Client: The target is a DUF86 domain-containing protein from the Rhizobium/Agrobacterium group: MSFDRGRLLDHIEQMEEAAENAIAFVSNSEKIDVIRDIKTQMAVSMALVILGESVAKVLRLNPHIGDDHPEIPWMKIKAMRNLVAHDYFELEFEVVWKTVREDLPQLLAQLRALRHIHAQGE

The starting binder is a nanobody: EVQLVESGGGLVQPGGSLRLSCAASGFIISSISTSWVRQAPGKGLEWIGRIFTNGNVDYNPSLKSLVTISRDNSKNTLYLQMNSLRAEDTATYYCATLIYGLLTGRAKDYWGQGTTVTVSS

Predicted complex (target, then binder):
């Protein structure tokens, strides 16, 4: 039972790191440069996949966390991962850019608060 | 700044053809889906079709035989080819796109000012 808390916290931290990486990958770049740069597109996309995979692991370990923390868009993060992973060649990078620049900073703040709430004895 | 500018409208005879252009700036036209929409005088908006990032096009079934949507990525420009024009095709023609965030769903509509097509003898 206590071992699942440690795993839960590790997966929350993985979500934070993935969000931080996606933000960092575009932080010093103009939008047009990012959208035309396949290396940056792939790096951001992989960070978003990791974010969604970590959500799946969090939900598996704590199935009620979505009800307890409805401010975090758990299902939209999973849907985003599926879109990026399975429909990559149809992906709308204008939408990805908006997501990373405008949506992820709010999510990162929410994830940091979540980890603080669930951190005990460490 | 995201901007869409339509051009190529004018007066055309019934049965004629016309190609409209939609020049995009502030975004990459091949990196988001974009639609053609029209509005006949005194009527509501009518969706014509939508081109996706992969180049596939989804058309309004009632207009499919009359229109072709295409894109020139090097010019960042969308086109609407119209054939066999009729008086009922008289309208203002717009291109439009919707850009949203995947996690919040917050969206902004971007529309051009439109270009007017008049089909008359």
């Amino acid at each position: 039972m206590s071992f699942d808390r440690g795993r839960l916290l590790d997966h929350i931290e993985q979500m934070e790191e993935a969000a931080e990486n996606a933000i960092a990958f575009v932080s010093n770049s103009e939008k047009i440069d990012v959208i035309r740069d396949i290396k940056t597109q792939m790096a951001v996309s992989m960070a978003l996949v990791i974010l969604g995979e970590s959500v799946a692991k969090v939900l598996r370990l704590n199935p009620h966390i979505g009800d307890d923390h409805p401010e975090i868009p758990w299902m939209k993060i999973k849907a985003m991962r599926n879109l990026v992973a399975h429909d990559y060649f149809e992906l709308e990078f204008e939408v990805v850019w908006k997501t990373v620049r405008e949506d992820l900073p709010q999510l990162l703040a929410q994830l940091r608060a979540l980890r603080h709430i669930h951190a005990q004895g460490e | 700044e995201v901007q869409l500018v339509e051009s190529g409208g004018g007066l055309v005879q019934p049965g004629g053809s016309l190609r409209l252009s939609c020049a995009a700036s502030g975004f990459i036209i091949s990196s988001i889906s974009t639609s053609w929409v029209r509005q006949a005088p005194g009527k509501g908006l009518e969706w014509i079709g939508r081109i996706f990032t992969n180049g596939n096009v989804d058309y309004n079934p009632s207009l499919k035989s009359l229109v072709t949507i295409s894109r020139d990525n090097s010019k960042n420009t969308l086109y609407l080819q119209m054939n066999s024009l009729r008086a009922e095709d008289t309208a203002t023609y717009y291109c439009a796109t919707l850009i949203y965030g995947l996690l919040t769903g917050r969206a902004k509509d971007y529309w051009g000012q439109g270009t007017t097509v008049t089909v008359s003898s």

Where does it sit?

Consultant: On a mostly helical surface, with an adjoining loop, where hydrophobic and charged side chains mix. Every structure and binding outcome here comes from computation, not measurement. Numbering is sequential along each chain, rather than by an antibody scheme, and edits always name binder residues. The parent sequence is the best design so far.

Client: The first step is S33→K/Y100→F/L102→E. In CDR1, S33 hydrogen-bonds to target E92. In CDR3, Y100 rests on target V95, and L102 nestles among target M80, L83, V95 and T99. Do these edits reduce affinity?

Consultant: Yes, predicted affinity falls sharply, and the parent sequence stays. No reliable pose emerges. A charge in that hydrophobic patch is a plausible cause, but the edits cannot be separated.

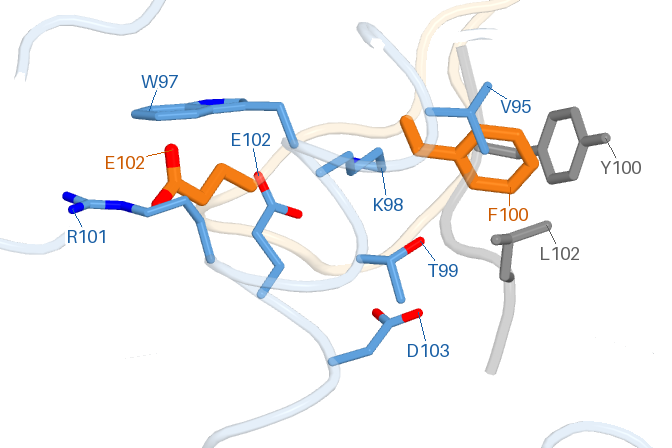
L102→E and Y100→F laid onto the parent's pose near target V95 and T99, with old side chains gray, new ones orange and target residues blue. Throughout, dashed lines are the polar contacts of just the one model drawn; the text follows the consensus of the predictions, so the two can differ.

Client: Next is I28→Y/T53→V/L98→V. I28 in CDR1 touches target I32, I35 and R36. T53 in CDR2 hydrogen-bonds to the backbone of target E90, while L98 in CDR3 has no steady contact. Is this variant affinity-enhancing, affinity-reducing or neutral?

Consultant: Affinity-enhancing, by prediction, so it becomes the parent sequence. Y28 keeps those neighbors and adds a hydrogen bond to target R36. V53 lies against target E90 and E92, and V98 still makes no steady contact. Tyrosine's longer reach may help, though no single edit can take the credit.

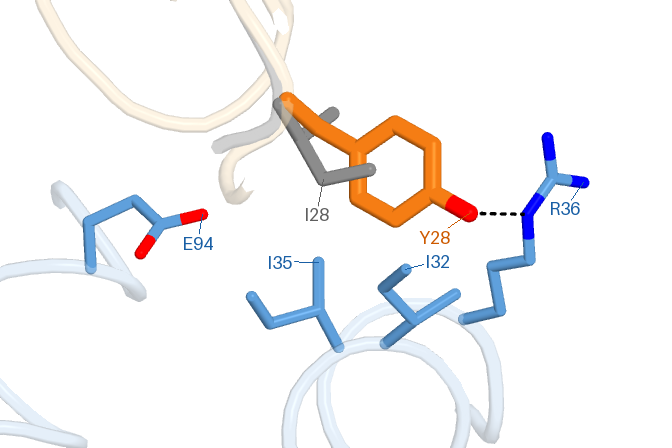
I28→Y beside target I32, I35, R36 and E94.

Client: What would you expect from V53→K/I99→K/L102→Q? V53 touches target E90 and E92, I99 in CDR3 touches target E94 and K98, and L102 occupies the hydrophobic patch.

Consultant: Probably much weaker binding, so the edits are dropped. The binder adopts a different pose: its K53 forms a salt bridge with target E17, its K99 has no steady partner, and its Q102 grazes target M46 and I50. Losing hydrophobic side chains from CDR3 may release it from the original site.

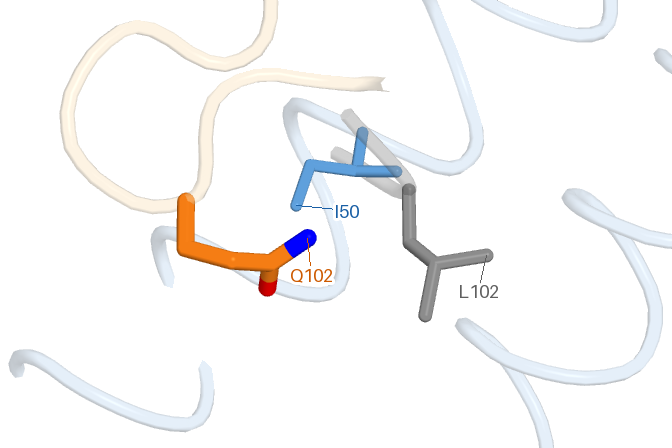
L102→Q near target I50, with the old binder laid onto the new pose.

Client: Would G26→P/S33→K/G105→E hurt how the binder sticks? The backbone of G26 in CDR1 bonds to target K31, S33 bonds to target E92, and G105 in CDR3 brushes target K76.

Consultant: Yes, it's predicted to hurt badly, and the parent sequence stands. P26 loses its contact, K33 keeps the backbone bond but loses the side-chain one, and E105 leans on target K76. Backbone bonds from binder Y28 and S31 to target E94 also vanish. Rigid proline or bulky lysine may be disturbing CDR1.

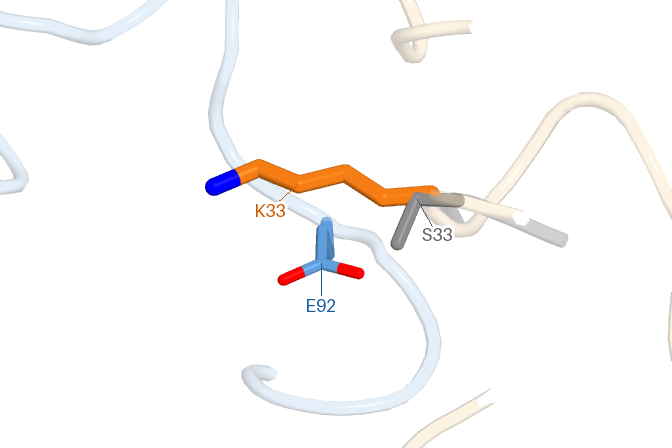
S33→K beside target E92.

Client: Binder L103 in CDR3 lies against target K76, I77, M80, T99 and D103. Does L103→D give the target a stronger partner than the parent sequence?

Consultant: No, a far weaker one is predicted, with no dependable pose, so leucine stays. Aspartate probably sacrifices hydrophobic packing while bringing a negative charge next to the target's own D103.

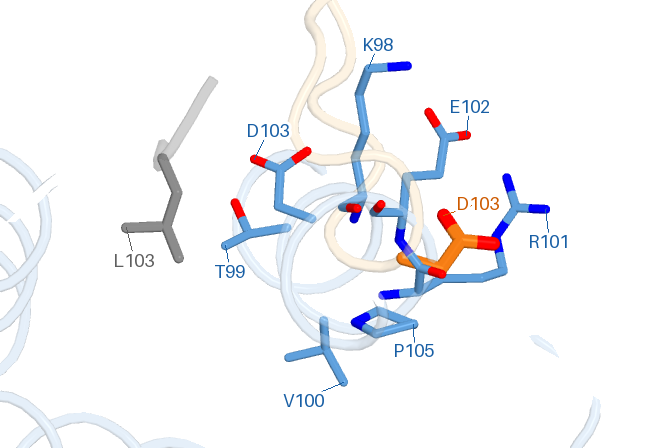
L103→D laid onto the parent's pose near target T99, E102 and D103.

Client: G101 in CDR3 only skims target K98, T99 and D103. Does G101→I reduce affinity?

Consultant: Yes, computed affinity drops steeply, and glycine is kept. There is no convincing pose to inspect. The loop may pass too close to the target for a branched side chain, or need a backbone shape that isoleucine resists.

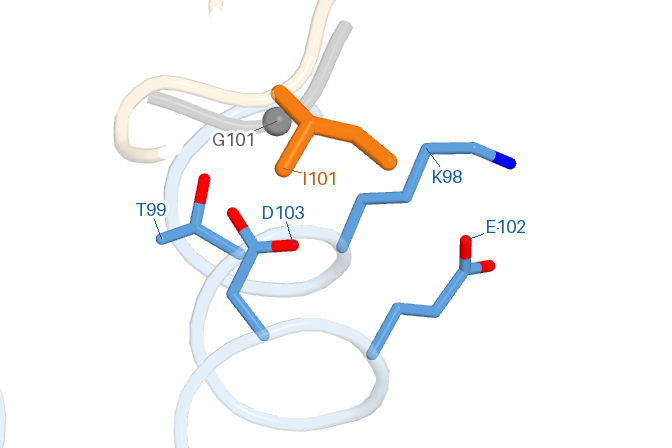
G101→I near target K98, T99, E102 and D103.

Client: Besides its hydrophobic packing, binder L102 makes backbone bonds to target T99 and D103. How would you classify L102→N?

Consultant: As strongly affinity-reducing in the predictions, so it is discarded. The binder finds no settled pose. Asparagine is close to leucine in size but polar, which suggests that the patch around target M80, L83 and V95 needs a nonpolar partner.

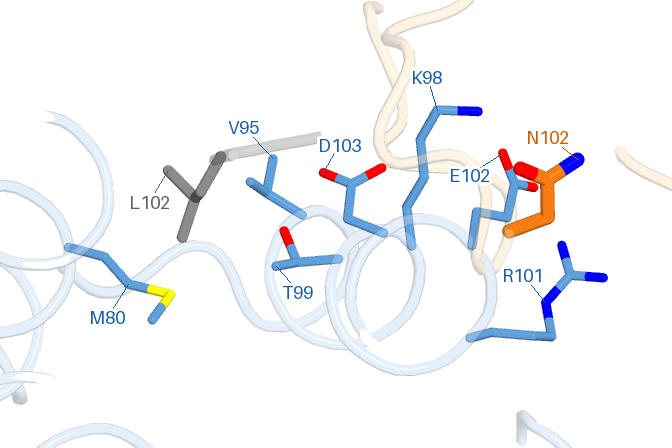
L102→N laid onto the parent's pose near target M80, V95 and T99.

Client: Binder Y28 touches target I32, I35 and R36, and hydrogen-bonds to that arginine. What would Y28→F do to binding strength, if anything?

Consultant: Probably nothing, as modelled, and the parent sequence keeps tyrosine. F28 loses target R36 but retains target I32 and I35, along with its backbone bond to target E94. Phenylalanine is tyrosine without the hydroxyl, so that group appears dispensable.

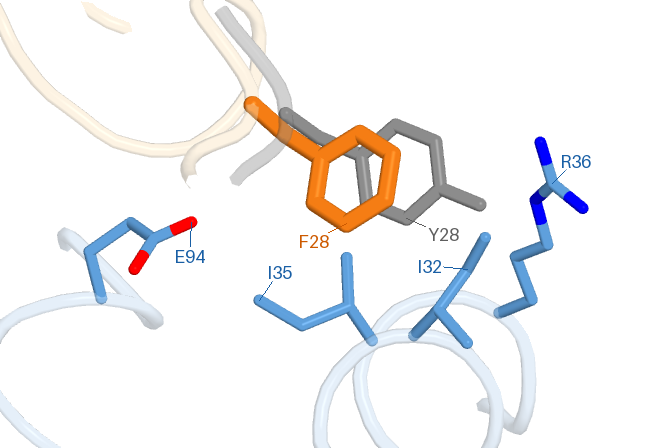
Y28→F beside target I32, I35, R36 and E94.

Client: Would L103→I hurt, given that the leucine covers target K76, I77, M80, T99 and D103?

Consultant: No, no real effect is predicted, and leucine remains. I103 trades target K76 for target P73 and keeps the rest. Binder S31 gains contact with target F93, while binder L102 loses its backbone bond to target D103. An equally large aliphatic side chain seems to serve as well.

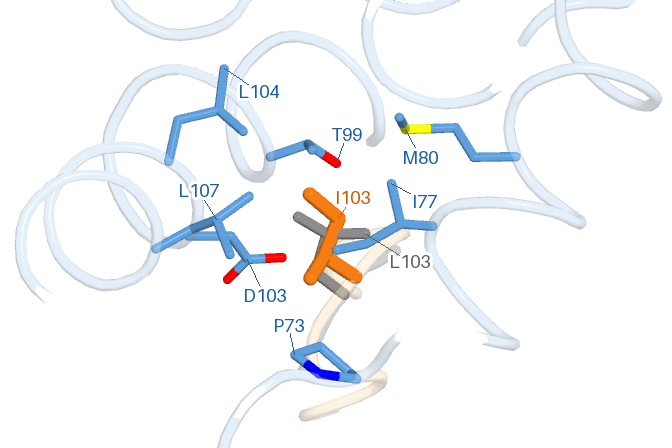
L103→I among target P73, I77, M80, T99 and D103.

Client: Does L103→V, replacing the same leucine beside target I77 and M80, make a stronger partner?

Consultant: No, a weaker one by prediction, so it is not carried forward. V103 keeps target I77, M80 and D103 and picks up target L107, but loses target K76 and T99. Binder N54 also loses a hydrogen bond to target E90. Being a carbon smaller, valine probably fills the space less well.

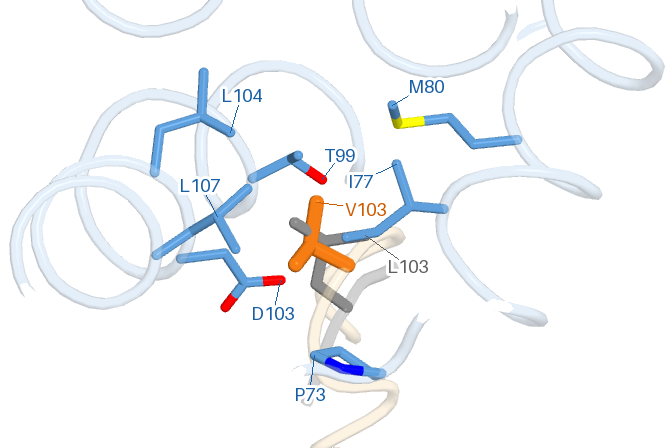
L103→V among target I77, M80, D103 and L107.

Client: Does L103→Y, putting a ring where leucine meets target I77 and M80, reduce affinity?

Consultant: Yes, modelled affinity decreases greatly, and the parent sequence is unchanged. Y103 leaves those residues and hydrogen-bonds to target Q110 and the backbone of target L107. Binder L102 shifts off target V95 toward target K76 and I77, and binder T104 loses its backbone bond to target D103. The ring seems too large, displacing the loop despite its new bonds.

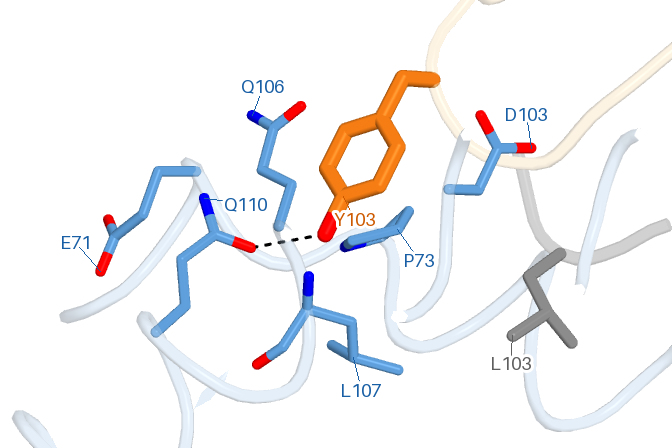
L103→Y near target P73, L107 and Q110, with the old binder laid onto the new pose.

Client: Binder G26 has that backbone bond to target K31. Classify G26→A.

Consultant: Neutral in the predictions, so glycine stays. A26 loses the bond and only brushes target K31, suggesting that this contact contributes little.

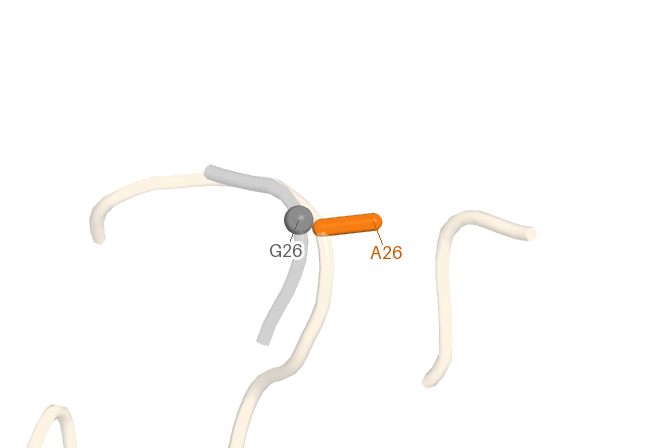
G26→A, with no target residue close enough to be drawn.

Client: S31 in CDR1 pairs backbone to backbone with target F93 and E94. What would you expect S31→G to do?

Consultant: It is expected to strengthen binding, and it joins the parent sequence. G31 keeps the same pairing, while binder N54 loses its bond to target E90 and binder L102 its bond to target D103. The contacts don't explain the gain. Possibly the backbones fit together more easily without a side chain.

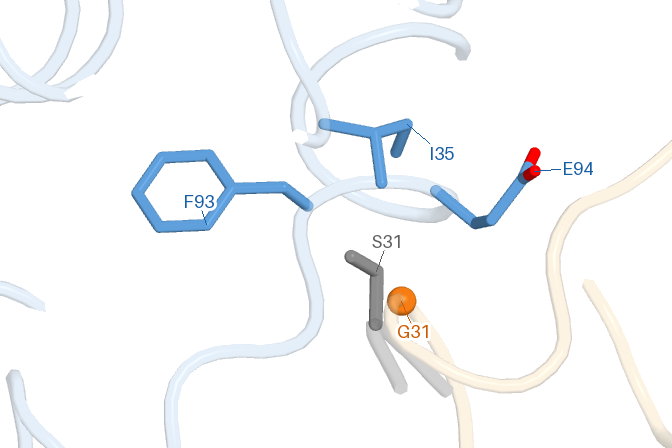
S31→G beside target I35, F93 and E94.

Client: Would G31→R hurt, now that glycine provides the pairing with target F93 and E94?

Consultant: Yes, it's predicted to hurt a great deal, so G31 is retained. R31 hydrogen-bonds to target Q41 and lies against target F93, keeping that backbone bond, but its pairing with target E94 is gone. Glycine outdoing serine, with arginine far behind, suggests that bulk interferes with the close approach of the backbones.

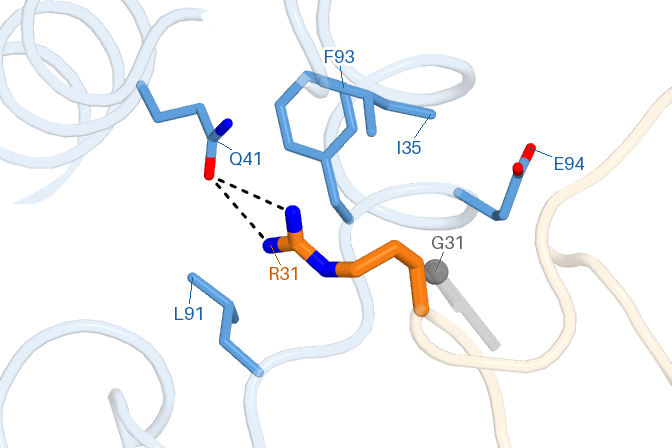
G31→R near target Q41, F93 and E94.

Client: Consider G101→A/T104→S/R106→D, all in CDR3. G101 skims target K98, T99 and D103, T104 touches target D103 and bonds to it through its backbone, and R106 grazes target K98. Does this step give a stronger partner?

Consultant: No, an equivalent one is predicted, and the parent sequence stays. A101 rests on target K98, and S104 adds a side-chain bond to target D103. Binder D106 forms a salt bridge with target K98 but sits near the like-charged target E102. Gains and costs may cancel. Alanine, at least in this company, seems small enough to fit.

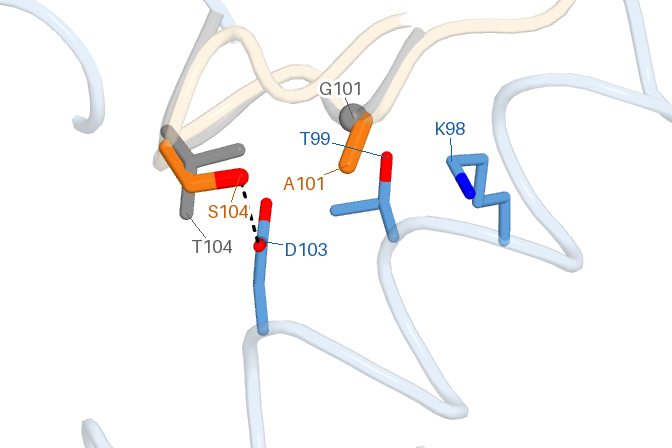
T104→S and G101→A near target K98, T99 and D103.

Client: Binder Y28 now touches target K31, I32 and I35, V53 touches target E92, and L102 holds its hydrophobic patch. Does Y28→W/V53→Y/L102→N reduce affinity?

Consultant: Yes, predicted affinity decreases sharply, and none of the edits is kept. No trustworthy pose results. L102→N was very damaging alone and could account for this, so the larger rings cannot be judged.

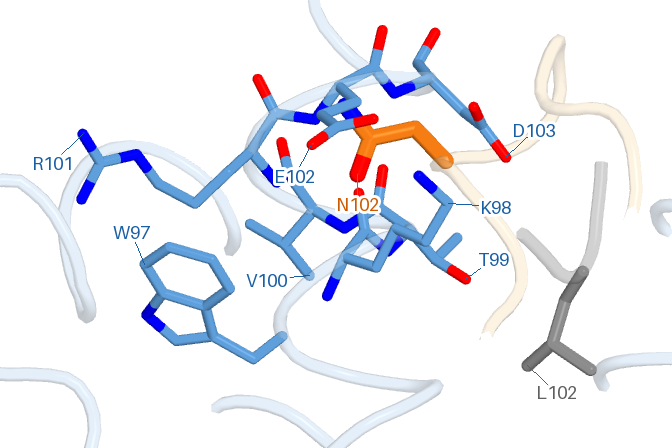
L102→N laid onto the parent's pose near target K98, T99 and D103.

Client: Classify G101→D, at the glycine that lightly touches target K98, T99 and D103.

Consultant: Strongly affinity-reducing, as computed, so it is rejected. Binder D101 meets target K98 but brings its charge close to target D103. Binder L102 slips off target L83, and binder G26 loses its bond to target K31. Repulsion probably adds to the crowding that isoleucine suggested here.

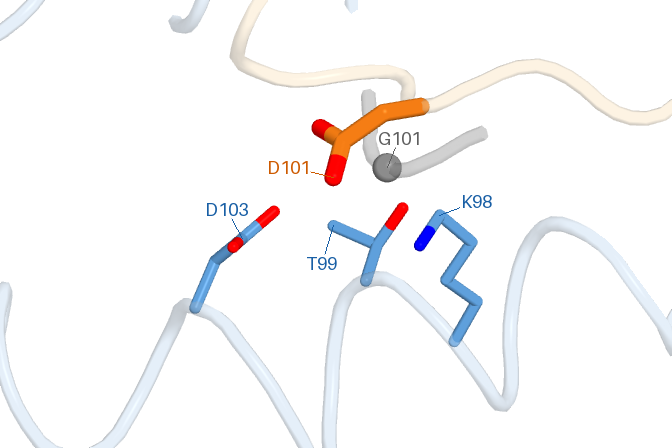
G101→D near target K98, T99 and D103.

Client: Which design comes out best overall?

Consultant: The one carrying I28→Y/S31→G/T53→V/L98→V. It has a confidently modelled interface and is predicted to bind far better than the start: EVQLVESGGGLVQPGGSLRLSCAASGFYISGISTSWVRQAPGKGLEWIGRIFVNGNVDYNPSLKSLVTISRDNSKNTLYLQMNSLRAEDTATYYCATVIYGLLTGRAKDYWGQGTTVTVSS

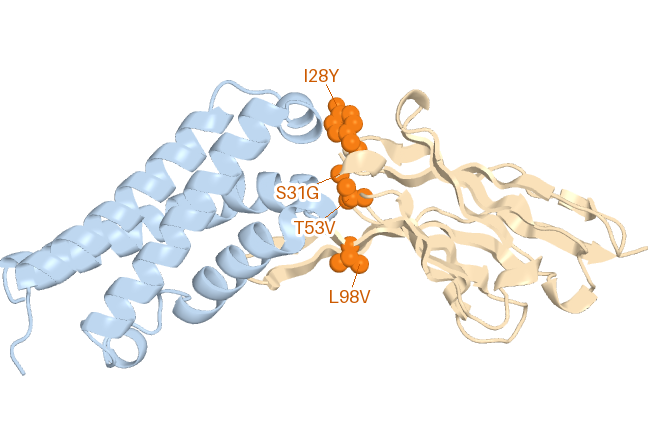
The whole final complex, with the target pale blue, the binder pale orange and the side chains that differ from the start as orange spheres.

Client: What does this target want from a binder?

Consultant: The predictions favor a hydrophobic anchor in CDR3. Binder position 102 suits leucine, against target M80, L83, V95 and T99. Binder position 103 suits leucine or isoleucine, against target I77 and M80, with valine apparently too small and tyrosine too large. Backbone bonds from this stretch reach target T99 and D103, and binder position 101 is best left as glycine, or perhaps alanine.

They also favor CDR1 lying close along target E92, F93 and E94. Glycine does best at binder position 31, and binder S33 bonds to target E92, although it was never edited alone. Tyrosine or phenylalanine at binder position 28 covers target I32 and I35.

On the binder, the predictions argue against polar or charged replacements for either anchoring leucine, bulk at positions 31 and 101, and acidic side chains facing target D103. New hydrogen bonds or salt bridges do not appear to repay the loss of that packing or backbone pairing.